The target is a glutathione S-transferase from Pseudomonadota.

Target sequence: MIDLYYWPTGNGLKVGILLEELGVEYRLVPVNIREGQQKQADFQRISANGRIPAIVDYRPEVPLSLFESGAILNYLADSAGQFLPPAGTAERQKVQEWLFWQVGHITPYLSQLQLFKEKAPEPIAFALDLLNAEATRLYRVLEQRLAEVPYVAGEYSVADMAIFPWIQPQRQGQALADYPRIQAWRERIKARPAVQRAYAKGREVAAGERSLALQ

Starting minibinder: MTKEEVRDQAFDIQISVFNNLEATGGKFESDAEDQATIDTLERILELLEKEGDVAEAERLLKELQ

This is the structural model for those sequences.
Amino acid sequence: MIDLYYWPTGNGLKVGILLEELGVEYRLVPVNIREGQQKQADFQRISANGRIPAIVDYRPEVPLSLFESGAILNYLADSAGQFLPPAGTAERQKVQEWLFWQVGHITPYLSQLQLFKEKAPEPIAFALDLLNAEATRLYRVLEQRLAEVPYVAGEYSVADMAIFPWIQPQRQGQALADYPRIQAWRERIKARPAVQRAYAKGREVAAGERSLALQ
Amino acid sequence: MTKEEVRDQAFDIQISVFNNLEATGGKFESDAEDQATIDTLERILELLEKEGDVAEAERLLKELQ
């Protein structure tokens, strides 16, 4: 059994997508960040950084806890032999470079752009100018790559699952019409039944869930 | 808009609220504006999934955008 400690953020959805794509049995354990549940000591023993997502994998003889969405994606895909090529291959390194690009550039810069746009008490022009320019540059990097291949590392992989929930053009100062390859890529991924299931479960969690259907 | 388009755009707004909250370690967990947005998004999803009222759901979505 795999426990996924979860809230439907862009980072939580990465791992939700992969678990649905793998078809492995998992238990979704909501950690309601609107109620501060991520601050509880029991959760922080699993996630030293105090953030979701995190997992506990009970399948090994000694249970393994992990935090960091990128590390979780690598672990789960590697253990299943799917969506991450074998170690020592060039294909593995292509998946890894785009995964690290996602965690090191997409998440931090787009989250800070959204935060300064939406939560600053007044606009901070210097920050917005820098973060908007970087968001545009990152979108152009992705668009150019997707002109060459259908998925960022060639074949559909954990790198696509990591990027997909973070592409929210309206919130990130981008017009999707400027990025036809990103648009087509998003439509291909959104059409996948596993992605639809992951997002449906995310909506159920967000709906305040006395619903046991999430289990 | 289709039911699916309204649902997807509504959830994208909701994910964005949660992303901001996570990025700040919960600093905005009691924000009244965020709560009003979340209440409206929950109503949109209820209209779509339980009542089948796409027109009203789209109207509420546009108020958030």

All structures and changes in binding described here are predictions, not measurements.

The first mutant carries the binder swaps Q14L+G25D+F28Y+E29R. Originally Q14 rests on target A206, G25 grazes target K39, F28 lies against target K119, and E29 forms a salt bridge with K39. The score is essentially unchanged, so the starting design remains the current lead. R29 moves against target R34 and D25 makes a backbone hydrogen bond with K39, which may offset the lost bridge.

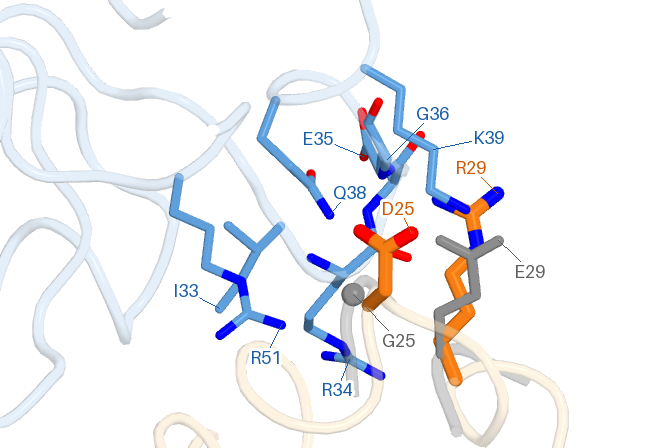
E29R and G25D near target R34, Q38 and K39, with old side chains gray, new ones orange and target residues blue. Dashes in these pictures mark polar contacts in a single prediction; the description keeps to bonds found in a majority of the models.

In I13L+E42L, the binder's I13 only brushes target R171, and E42 has no steady partner. The pair is computed to be favorable and is carried forward. L13 settles against R171, while L42 reaches target A207 and R210. Both leucines probably add nonpolar contact, since even arginine offers a hydrocarbon stem.

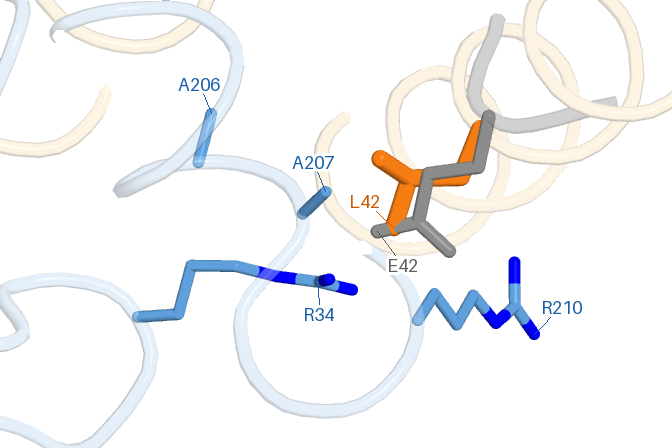
E42L with target A206, A207 and R210.

D8E+S16L+F18V+Q65K alters D8, bridged to target K190; S16, hydrogen-bonded to target Q114 and R171; F18, seated against target W7, P8, R34 and A206; and the peripheral Q65. This mutant is far inferior by the score. E8 keeps the bridge, but L16 cannot form serine's hydrogen bonds, V18 loses P8 and A206, and K65 places positive charge near R171. Any of these could contribute.

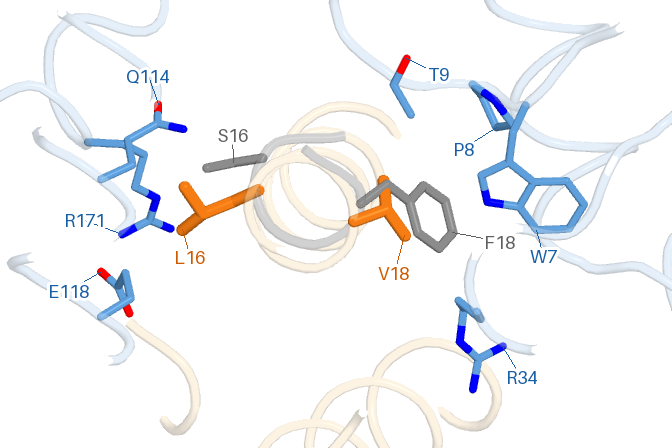
F18V and S16L with target W7, P8, Q114 and R171.

F18H+D34V changes the same phenylalanine along with the binder's D34, which is bridged to target K119. The result is computed to be strongly unfavorable. H18 stays against W7 and P8 and hydrogen-bonds to the P8 backbone and target E209, whereas V34 leaves K119 for target R34. The lost charge pair is a plausible cost.

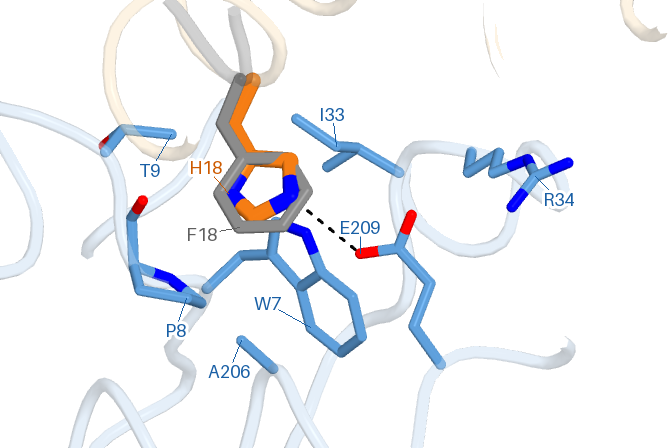
F18H with target W7, P8 and E209.

D12L+D34Q+I38Q replaces D12, which makes a backbone hydrogen bond with target Q168, together with D34 and I38, the latter resting on target R34. The score puts it far below the current lead. L12 scarcely meets Q168, Q38 stays on R34, and Q34 offers K119 only a neutral hydrogen bond. Binder S30 also loses its bonds to K119, suggesting a looser hold on this lysine.

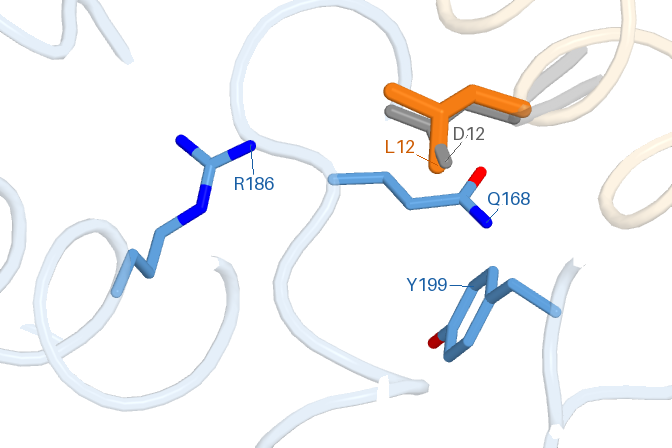
D12L with target Q168, R186 and Y199.

L13V+F18L+D34E involves the binder's contacts with target R171, the W7/P8 patch and K119, respectively. It is computed to be highly unfavorable. V13 hardly reaches R171, L18 loses target A206, and E34 makes no salt bridge. Negative charge alone thus seems insufficient at position 34, where side-chain length may also matter.

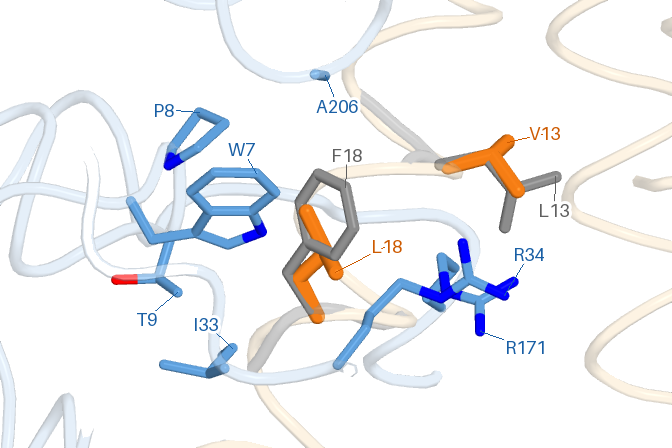
F18L and L13V with target W7, P8, A206 and R171.

D12N+S16G+D31A+K50I changes the binder residues that meet target Q168, Q114/R171, K119 and A213, in that order. The mutant is inferior by the score. N12, G16 and I50 retain only glancing contacts, and A31 loses the salt bridge to K119. The combined removal of polar interactions is the likely cause.

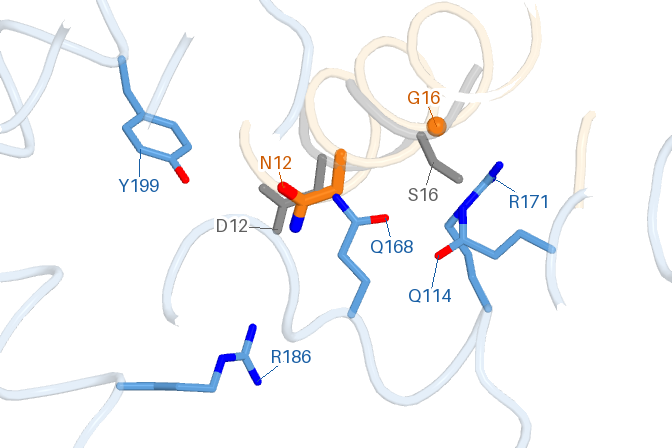
S16G and D12N with target Q114, Q168 and R171.

F18H+Q35H+I38V pairs a swap at the target's W7/P8 patch with two beside target R34, which Q35 hydrogen-bonds and I38 leans on. It is computed to be favorable and becomes the current lead. H18 keeps a flat ring against W7 and P8 while bonding to the P8 backbone, and H35 and V38 both stay on R34. The gain cannot be assigned to one swap, but histidine is evidently tolerated at 18, which points toward D34V in the earlier F18H mutant.

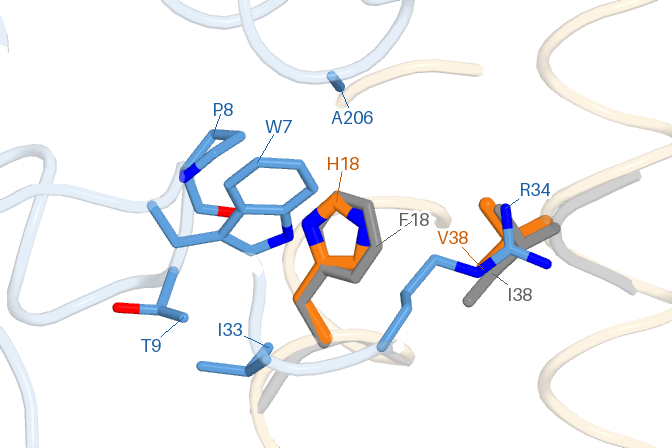
F18H and I38V with target W7, P8 and R34.

D8E+S16Y+E22F+V38D revisits the binder's contacts with target K190, Q114/R171 and R34, and replaces E22, which lies against target R51 and I52 and bonds to the I52 backbone. By the score, the mutant is inferior. Y16 bonds to target E118 and D38 bridges to R34, but binder N20 loses its own E118 bond, and F22 leaves R51 and I52. The new contacts apparently fail to repay those displaced.

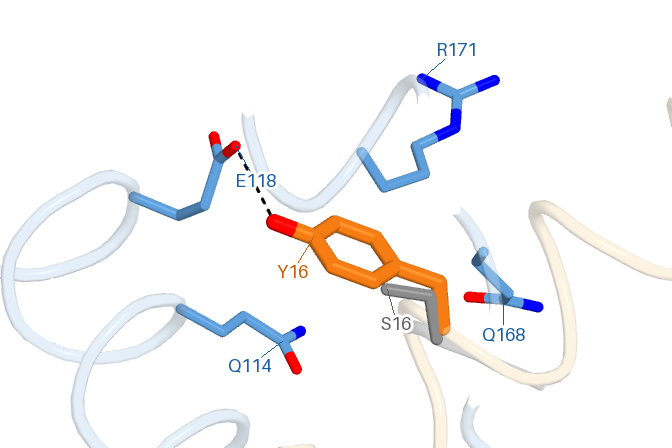
S16Y with target Q114, E118 and R171.

K27M+I44V changes two binder residues with no steady target contact. It is computed to be neutral and is not retained. Neither new side chain finds a partner, consistent with the unchanged score.

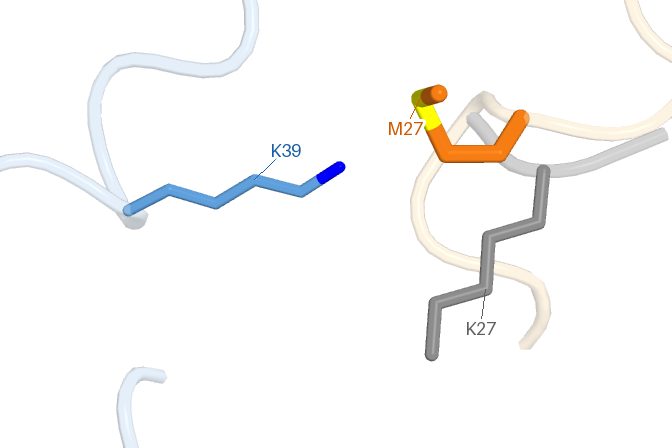
K27M with target K39.

In L13M+H35L+L45F+A55E, the original L13 touches target R171, H35 bonds to target R34, L45 rests on target R203, and A55 has no partner. This combination is markedly inferior by the score. F45 keeps its contact and E55 gains none, but M13 draws away from R171 and L35 lies on R34 without hydrogen bonds. Those two losses may explain the drop.

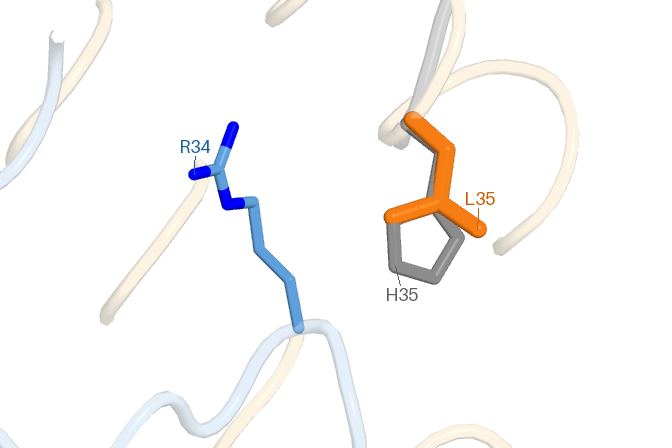
H35L with target R34.

E29P+D53N+Q65L affects three binder positions that lack steady contacts in the current lead. The score shows no clear difference, and the current lead stands. The replacements also stay clear of the target, so these positions appear permissive.

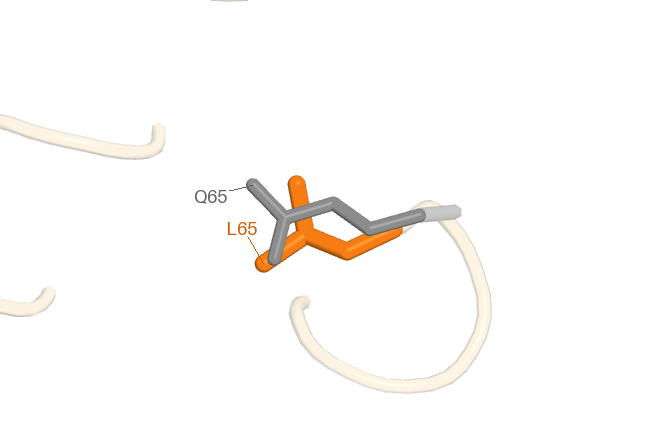
Q65L, with no target residue close enough to be drawn.

Q14M+K27D+F28Q+D53N changes Q14, which skims target A206, and three loop residues without steady partners. The mutant is superior by the score, and all four swaps are carried forward. D27 forms a salt bridge with target K39, while M14 remains marginal and Q28 and N53 make no steady contact. Binder H18 also gains a bond to target W7. Because methionine at 27 came in a neutral mutant, the new negative charge is a plausible contributor, though it is not isolated.

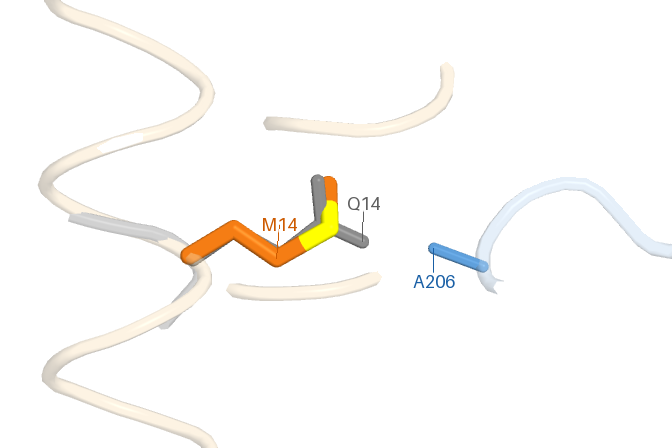
Q14M with target A206.

E22W+A23G+V38I alters E22, which sits against target I33, R51 and I52; A23, which touches target L115 and makes a backbone bond with R51; and V38, on target R34. The change is computed to be unfavorable. I38 keeps its contact, but W22 and G23 only graze the target. Tryptophan may fit this site poorly, and glycine may loosen the helix.

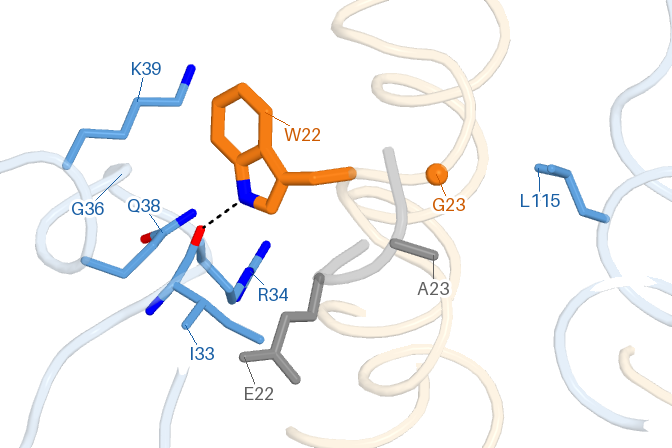
E22W and A23G with target I33, Q38 and L115, the old binder laid onto the new pose.

E22P+H35E replaces the binder residues that hydrogen-bond to the target's I52 backbone and to its R34. The score is far inferior to that of the current lead. E35 bridges to R34 in place of histidine's contacts, while P22 retains only target I33. Proline cannot make the I52 bond and probably distorts the helix.

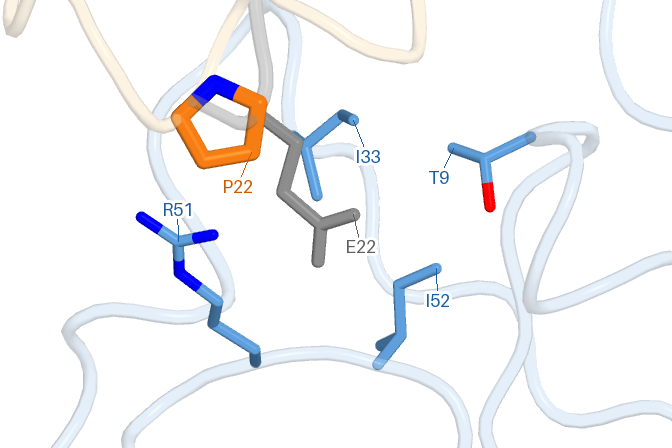
E22P with target I33, R51 and I52.

E22Y+G25W+H35W changes those two positions and G25, which makes a backbone bond with target K39. It is computed to be unfavorable. The rings make many contacts, with Y22 bonding to the backbone of target V31 and I33, W25 reaching target Q38, G50 and R51, and W35 covering I33 and R34. However, the I52 bond, the hydrogen bonds to R34 and binder D27's bridge to K39 disappear. Added bulk seems a poor substitute for these polar links.

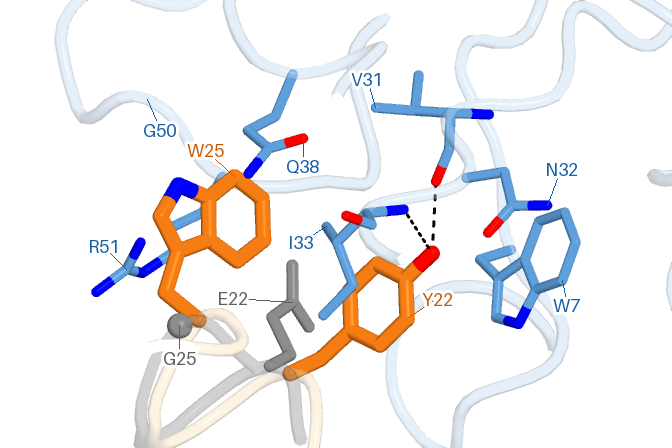
E22Y and G25W with target V31, I33, Q38 and R51.

D8L+F11W+L42A alters D8, bridged to target K190; F11, nestled among target P8, Y199, G202 and R203; and L42, on target A206 and A207. This mutant is computed to be strongly unfavorable. W11 keeps phenylalanine's contacts and adds A206, but L8 and A42 lose all steady contact, making them the likelier causes.

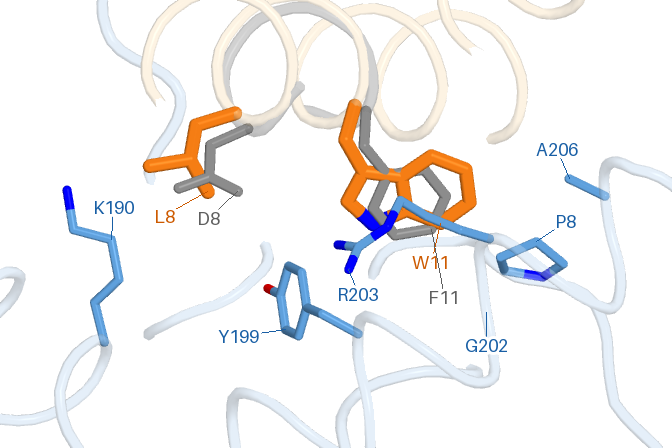
F11W and D8L with target P8, K190, Y199 and R203.

The best design combines I13L+Q14M+F18H+K27D+F28Q+Q35H+I38V+E42L+D53N. It is far superior to the start by the score, and its interface is predicted with confidence.

Final sequence: MTKEEVRDQAFDLMISVHNNLEATGGDQESDAEDHATVDTLLRILELLEKEGNVAEAERLLKELQ

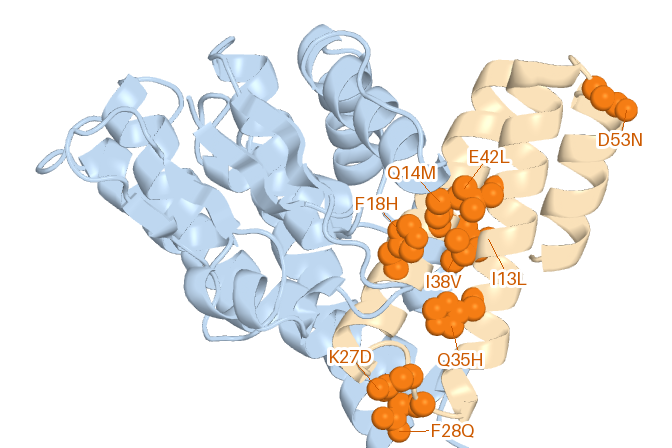
The final complex, with the target pale blue, the binder pale orange and side chains that differ from the start as orange spheres.

The predictions favor a binder that combines nonpolar contact with precisely placed polar groups, although the swaps were only tested in combination. On the binder's first helix, F11 and I15 cover the surface around target Y199, leucine at 13 meets target R171, and a flat ring at 18, histidine in the best design, fits target W7 and P8. Aspartate at 12, a small hydroxyl at 16 and glutamate at 22 accompany hydrogen bonds to target Q168, Q114/R171 and I52. On the second helix, position 35 suits a hydrogen-bonding residue such as histidine beside target R34, and leucine at 42 covers target A206 and A207.

Target lysines call for acidic partners on the binder: position 8 for K190, D27 for K39, and D31 and D34 for K119. The predictions disfavor mutants that replace S16, E22 or D34, even with glutamate at 34, as well as those that put aliphatic residues at 18, shorten L42 or trade polar links for bulky rings.